Nanobody edits against a DUF739 family protein from Veillonella

The surface this nanobody covered lay mainly on two helices and the short loop between them, in a DUF739 family protein from Veillonella. All structures and outcomes here came from prediction rather than measurement, so real binding may differ.

Target: MSIMSLEKQNKEVVKMIYDYSKLIGRIAELGMTRDGFADAIGISRTSLYQKLRSVSEFTQREIQSAVTVLKLCYEDIPAYFFTLKVQKAKH

Starting nanobody, and the first lead: QVQLAESGGGLVQAGGSLRLSCAASGRTSIIKLMGWFRQAPGKERDFVAGIEVSDGYKYYADSVKGRFTITRDNYKNTLYLQMDSLKPEDTAVYYCKGSIKTGRSPFLEPVWGQGTLVTVSS

The two are predicted to dock like this:
Amino acid sequence: MSIMSLEKQNKEVVKMIYDYSKLIGRIAELGMTRDGFADAIGISRTSLYQKLRSVSEFTQREIQSAVTVLKLCYEDIPAYFFTLKVQKAKH
Amino acid sequence: QVQLAESGGGLVQAGGSLRLSCAASGRTSIIKLMGWFRQAPGKERDFVAGIEVSDGYKYYADSVKGRFTITRDNYKNTLYLQMDSLKPEDTAVYYCKGSIKTGRSPFLEPVWGQGTLVTVSS
């Protein structure tokens, strides 16, 4: 497999877009700003904003830290981190 | 020192609309987050909506998304909650919350208003 073929395959990867409404609501409920939450889980403000916009993904370690900081249960993870956005059809 | 004063509660029929206001006074520059919470009789106080002061980023509970709109007037230091398509389950005392930075903790300290009662009849 050539380097060009591999790069072409990477460009065709479907981007997953997540709805972080529950996460963001929990952050505000506990009295944190987005910047405060980023600090609490050990990432930069820029990194958090990119993740919330689905430009990049949360790592397993970041999700574990968030569960601790936000006083969630393991069973909450799908709803908080893996809810896909509903997309409107374009015509 | 920060004080919050809510107004705009009342009785409204299901499907109706209501606008709540929360005027902030005192050292308002230390407020980093403002929001609305509500408490129905016998229930815990639940998050409704919030707004970050720095850039106006808004948060909504799933139960109110699409029906409620939070806004803030920077000039008047006043927070608003426009409540449309009201349902009987929205009946609660609504509290304005200001979250202020007083130290290095990522958890801000709360300041609460007195609450305003919203009753939605069927």

Numbering runs sequentially along each chain, not by an antibody scheme. Every edit was in the nanobody, and each mutant was built from and compared with the current lead.

1. E52M and L108Y. In CDR2, E52 lay against the target's T33 and held R34 by a salt bridge and a backbone hydrogen bond; in CDR3, L108 touched the target's G31 and paired with its backbone. The modelled interaction got weaker. M52 kept only packing against R34, Y108 reached M32 and T33, and the pose shifted, costing the nanobody's D55 its salt bridge to R34 too. Leaving that arginine without its acidic partners probably hurt.

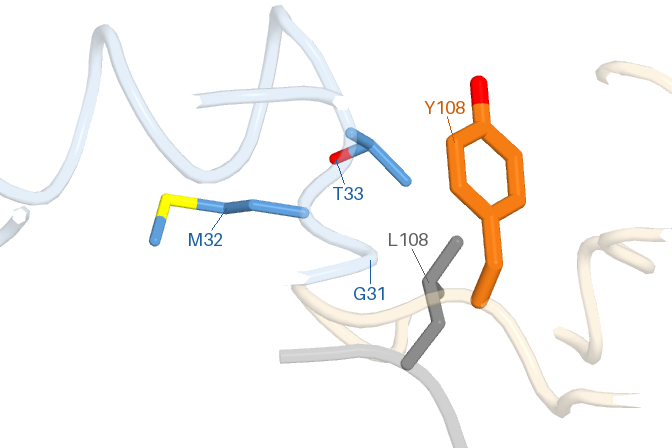
L108Y beside target G31, M32 and T33, with the old side chain gray, the new one orange and target residues blue. These views use one predicted model apiece and draw its polar contacts as dashes; the text counts only contacts that most of the models share.

2. Y57F, T102I and L108Y. Y57 in CDR2 rested on the target's R34 and L108 on G31, while T102 in CDR3 had no regular partner. By the model, this mutant was less likely to bind. F57 added target I24, I102 found nothing, and Y108 traded G31 for a hydrogen bond to T33. The nanobody's P106 left target M32 and G36, so poorer CDR3 seating may have outweighed the gains.

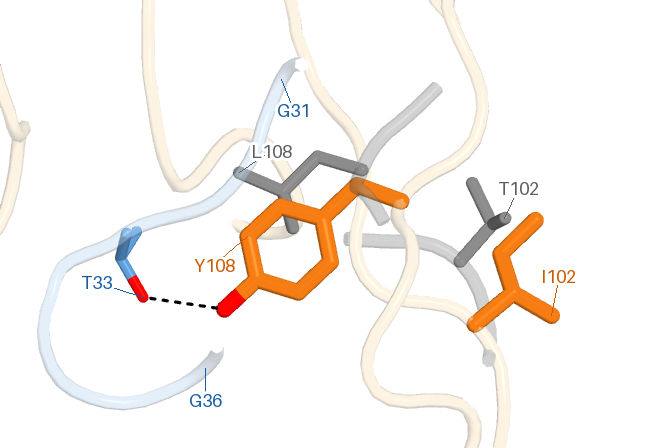
L108Y and T102I with target G31, T33 and G36.

3. F107W and L108I. F107 in CDR3 sat against the target's hydrophobic L30, M32 and V69, and L108 against G31. The modelled interaction got much weaker, with no reliable pose. A larger ring beside a beta-branched residue may have fitted poorly.

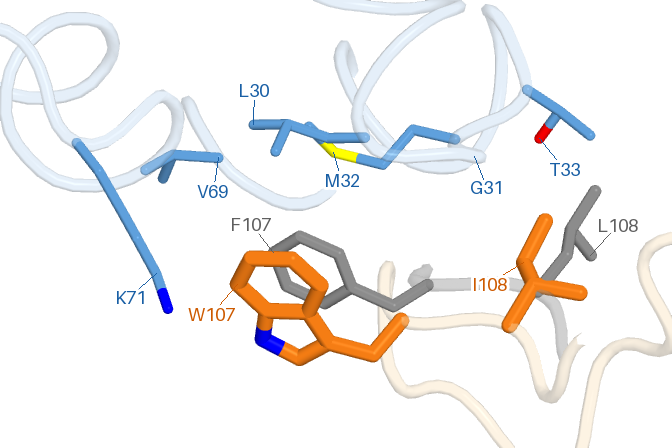
F107W and L108I with target L30, G31, M32, T33, V69 and K71.

4. S99D and L108Y. S99 in CDR3 only grazed the target's G31, which L108 held. Binding became less likely in the model. Both new residues touched G31 and the backbone pairing survived, but the nanobody's F107 lost target L30. A carboxylate may have been unwelcome near the loop's backbone carbonyls.

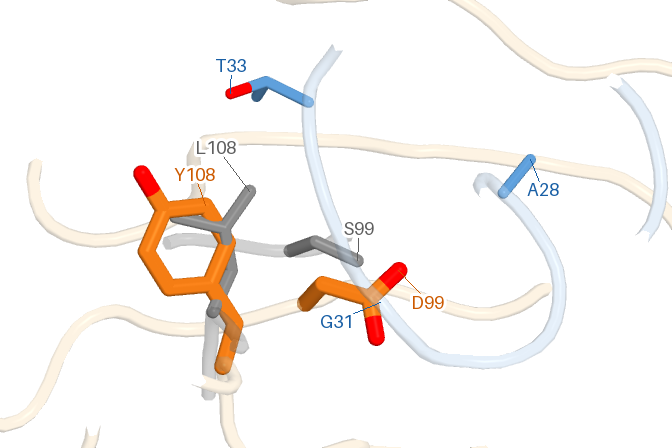
L108Y and S99D near target A28, G31 and T33.

5. L33F, F107S and L108Y. L33 in CDR1 covered the target's A28 and G31, F107 met L30, M32 and V69, and L108 met G31. The modelled interaction got stronger, and this mutant became the current lead. F33 kept the same partners, S107 made no lasting contact, and Y108 lay over M32, T33 and G36, hydrogen-bonding to T33. The nanobody's K97 and S99 gained hydrogen bonds to the backbone of target L30 and G31, respectively. Removing the ring at 107 perhaps let CDR3 resettle, though no edit could be credited alone.

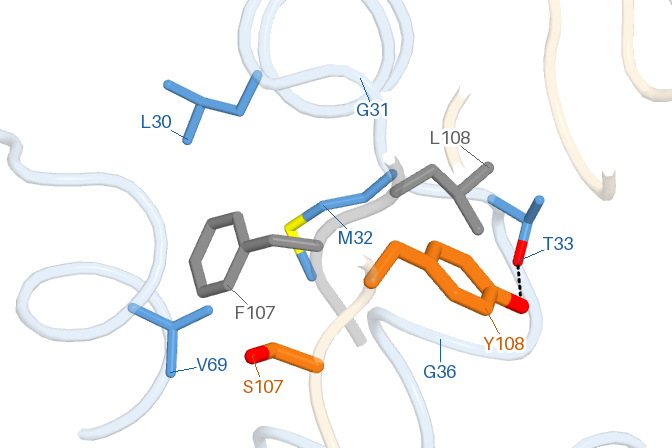
L108Y and F107S with target L30, G31, M32, T33, G36 and V69.

6. D55G and Y59S, both in CDR2. D55 formed a salt bridge with the target's R34, and Y59 leaned on I24 and A28. The model made this mutant more likely to bind, so it took over as the current lead. G55 had no steady partner, S59 only skimmed the helix, and the nanobody's K97 lost its hydrogen bond. The contacts did not explain the gain.

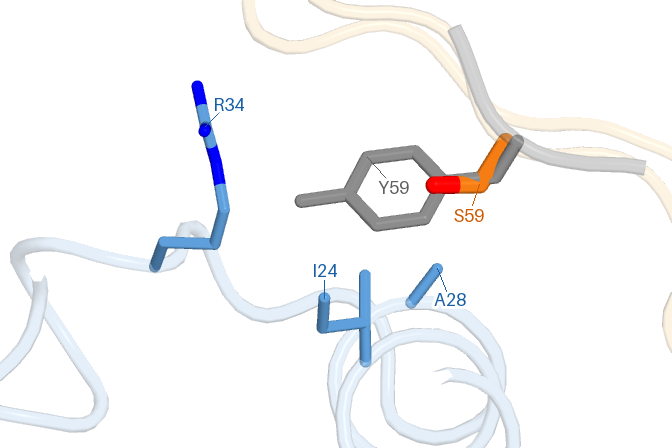
Y59S beside target I24, A28 and R34.

7. F33L and E109P. F33 covered the target's A28 and G31, while E109 in CDR3 had no consistent contact. Binding was far less likely, by the model. L33 kept those partners and P109 found none, but the pose moved. Despite new contacts elsewhere, the nanobody's E52 lost its salt bridge and S99 its hydrogen bond. Either the smaller side chain or the rigid proline could have unsettled the fit.

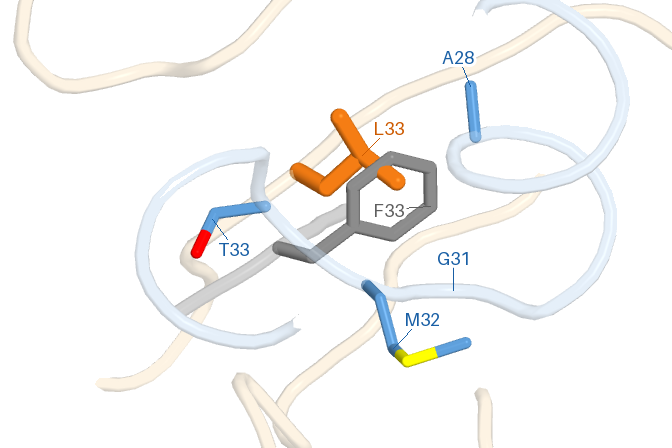
F33L with target A28, G31, M32 and T33.

8. E52Y. E52 touched the target's T33 and gripped R34 through both charge and backbone. The modelled interaction got much weaker, and no dependable pose emerged. This lone edit suggested that a bulky, neutral ring could not replace the glutamate's pairing with arginine.

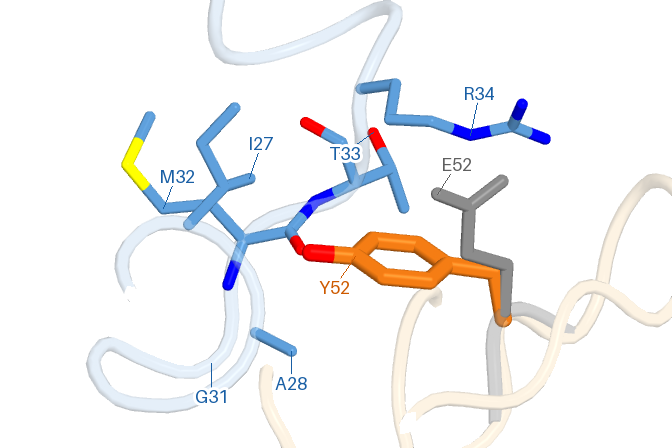
E52Y laid onto the earlier design's pose, with target I27, A28, G31, M32, T33 and R34.

9. E52R and Y57V. Both old residues met the target's R34, with E52 also on T33 and Y57 on I24. This mutant was far less likely to bind in the model, which could not place it confidently. Arginine facing arginine presumably repelled, and valine offered less packing surface.

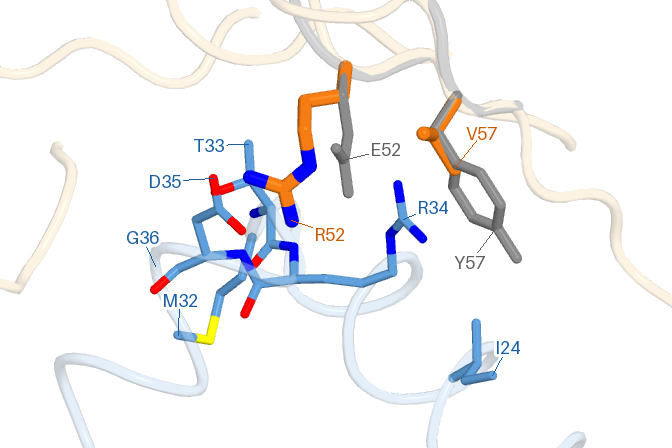
E52R and Y57V laid onto the earlier design's pose, with target I24, M32, T33, R34, D35 and G36.

10. E52T and K97Y. E52 held the target's R34, and K97 in CDR3 brushed L30 and G31. The modelled interaction weakened sharply, leaving no trustworthy pose. Threonine probably lacked the reach and charge for R34, although the tyrosine may have contributed.

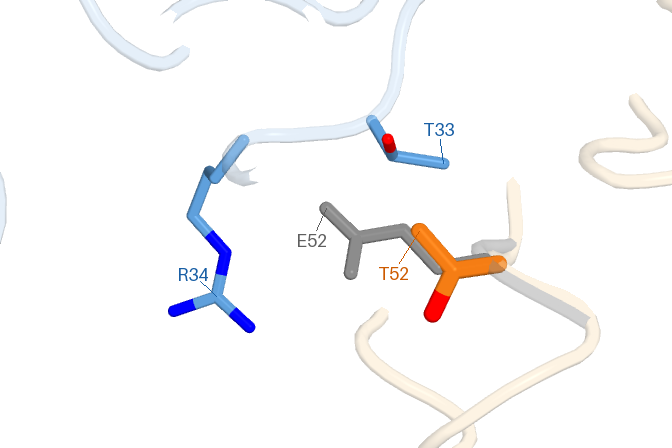
E52T laid onto the earlier design's pose, beside target T33 and R34.

11. Y57T and P106S. Y57 lay against the target's I24 and R34, and P106 in CDR3 against A40. By the model, binding became much less likely. S106 still met A40, but T57 lost I24 and hardly reached R34. The missing ring was a plausible cause, as was a looser CDR3.

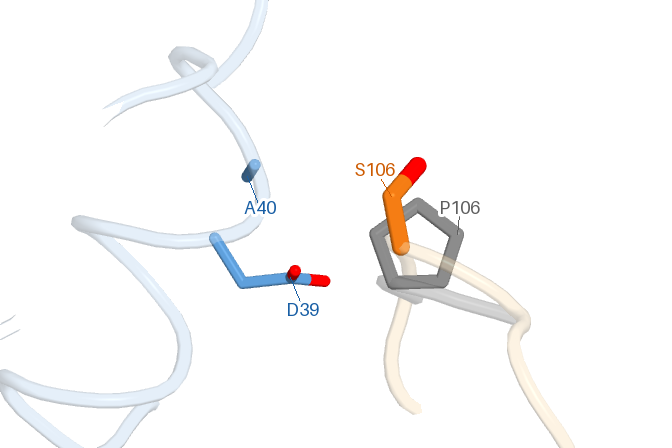
P106S near target D39 and A40.

12. G55D, S99D and Y108L. G55 had no steady contact, S99 hydrogen-bonded to the target's G31 backbone, and Y108 covered M32 and bonded to T33. The modelled interaction got far weaker, without a credible pose. Aspartate and leucine lack the hydroxyls of the residues they replaced, which may have cost the hold on the loop.

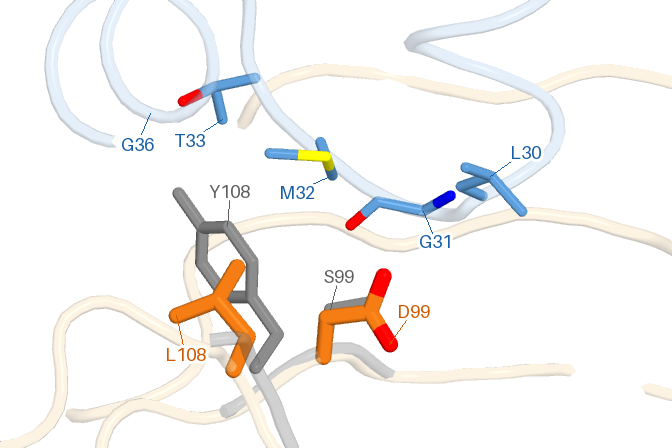
Y108L and S99D laid onto the earlier design's pose, with target L30, G31, M32, T33 and G36.

13. Y57F. Y57 rested on the target's I24 and R34. The modelled interaction got stronger, making this the current lead. F57 kept both partners, while the nanobody's K97 regained its bond to the target's L30 backbone and P106 left A40. The ring apparently did the useful work, and dropping the hydroxyl may have suited the greasy I24.

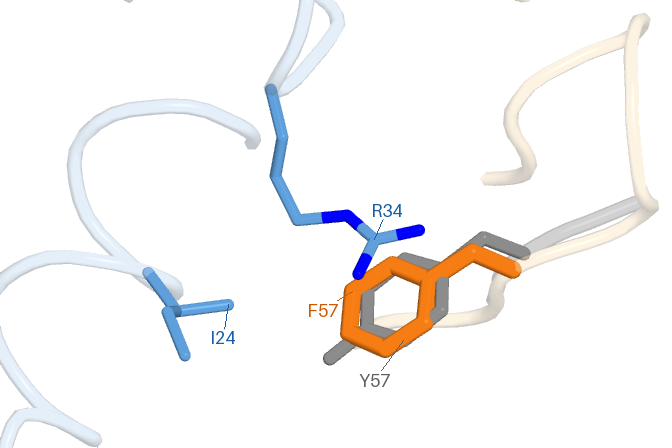
Y57F beside target I24 and R34.

14. G55D and S59Y. G55 had no regular partner, and S59 skimmed the target's I24 and A28. The model rated binding far less likely. Yet D55 restored the salt bridge to R34, and Y59 the packing on I24 and A28. As in mutant 6, contacts gave no explanation; glycine and serine perhaps allowed a more comfortable CDR2 shape.

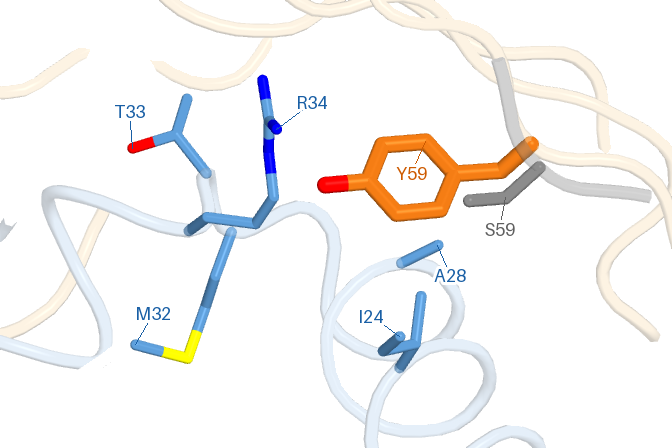
S59Y with target I24, A28, M32, T33 and R34.

15. F33Q and S59M. F33 covered the target's A28 and G31, and S59 lightly touched I24 and A28. The modelled interaction got much weaker, and the pose was unresolved. Polar glutamine may have been a poor cover for alanine and glycine, or methionine too large at 59.

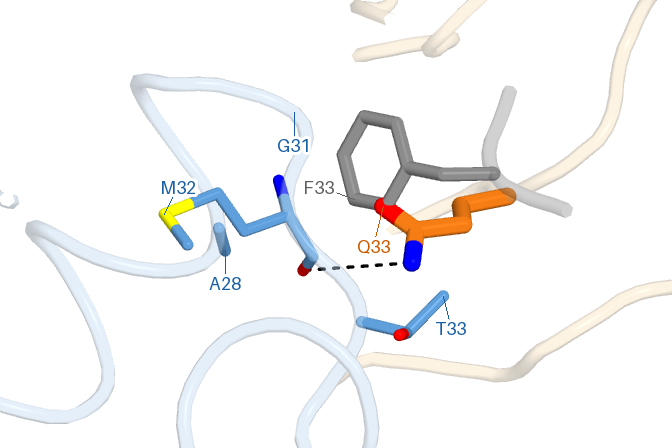
F33Q with target A28, G31, M32 and T33.

16. E52M and S59Y. E52 held the target's R34, while S59 grazed I24 and A28. This mutant was much less likely to bind, by the model, and had no convincing pose. Losing the charge at 52 and adding bulk at 59 could each have mattered.

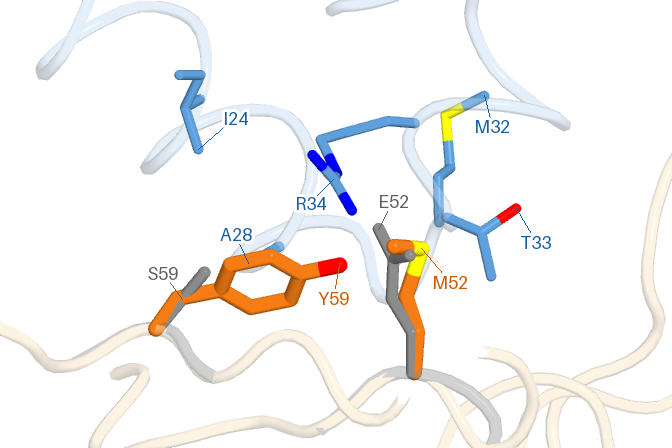
E52M and S59Y laid onto the earlier design's pose, with target I24, A28, M32, T33 and R34.

17. F33L and S107F. F33 lay on the target's A28 and G31, and S107 had no lasting contact. The modelled interaction weakened greatly. L33 added target M32 and F107 reached V69, but the nanobody's K97 and S99 lost their backbone bonds and K101 its salt bridge to target D39. Y108 therefore seemed to need one or both of its companions from mutant 5.

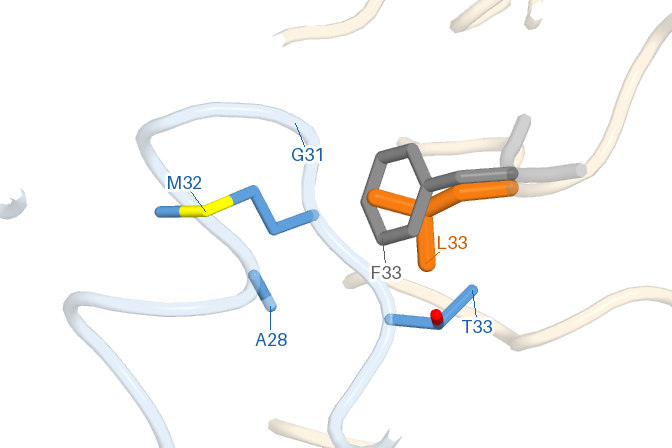
F33L near target A28, G31, M32 and T33.

18. K32Y and F57A. K32 in CDR1 brushed the target's T33, and F57 pressed on I24 and R34. Binding became far less likely in the model. Y32 still only brushed T33, A57 lost I24 and scarcely met R34, and the nanobody's K101 lost its salt bridge. Removing the ring again looked the likelier cause.

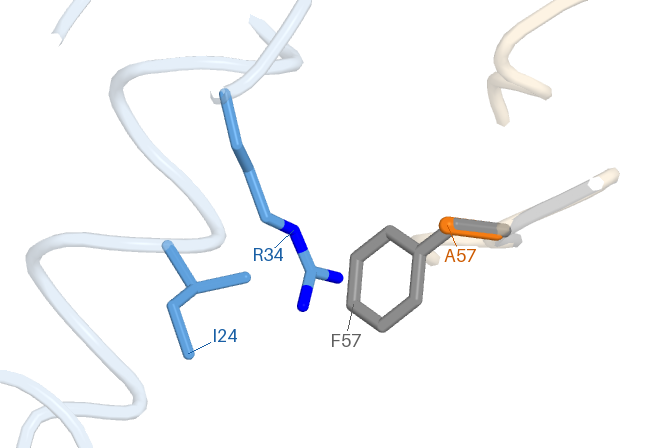
F57A beside target I24 and R34.

Mutant 13 was the best overall, carrying L33F, D55G, Y57F, Y59S, F107S and L108Y. By the model, it was far more likely to bind than the start, with a confidently predicted interface.

Final nanobody: QVQLAESGGGLVQAGGSLRLSCAASGRTSIIKFMGWFRQAPGKERDFVAGIEVSGGFKSYADSVKGRFTITRDNYKNTLYLQMDSLKPEDTAVYYCKGSIKTGRSPSYEPVWGQGTLVTVSS

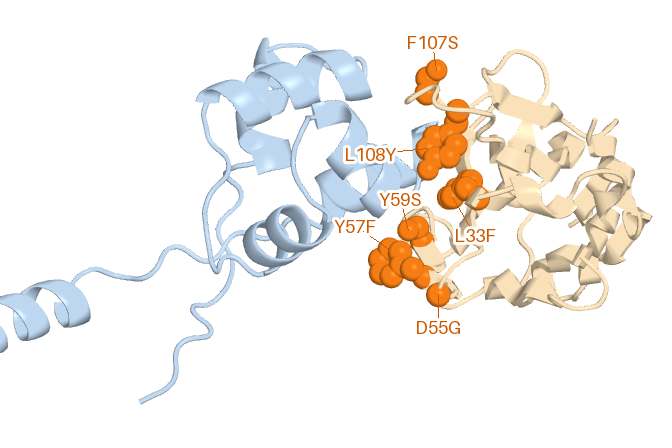
The whole final complex, with the target pale blue, the nanobody pale orange and side chains that differ from the start as orange spheres.

The predictions favored meeting the target's R34 with glutamate at nanobody position 52 and phenylalanine at 57, which also covered I24. They favored phenylalanine at 33 over target A28 and G31, alongside framework F37 and F47 against E29. From CDR3, the preferred design used K97 and S99 to hydrogen-bond to the target's L30 and G31 backbone, K101 to pair with D39, and Y108 to cover M32 and G36 and bond to T33. That tyrosine helped only when F33 and S107 accompanied it.

The predictions disfavored every replacement tried for E52 and, in combined edits, small residues at 57, aspartate at 99, and bulk at 59 or 107. Glycine at 55 with serine at 59 was preferred despite touching the target less, so extra contacts alone were a poor guide.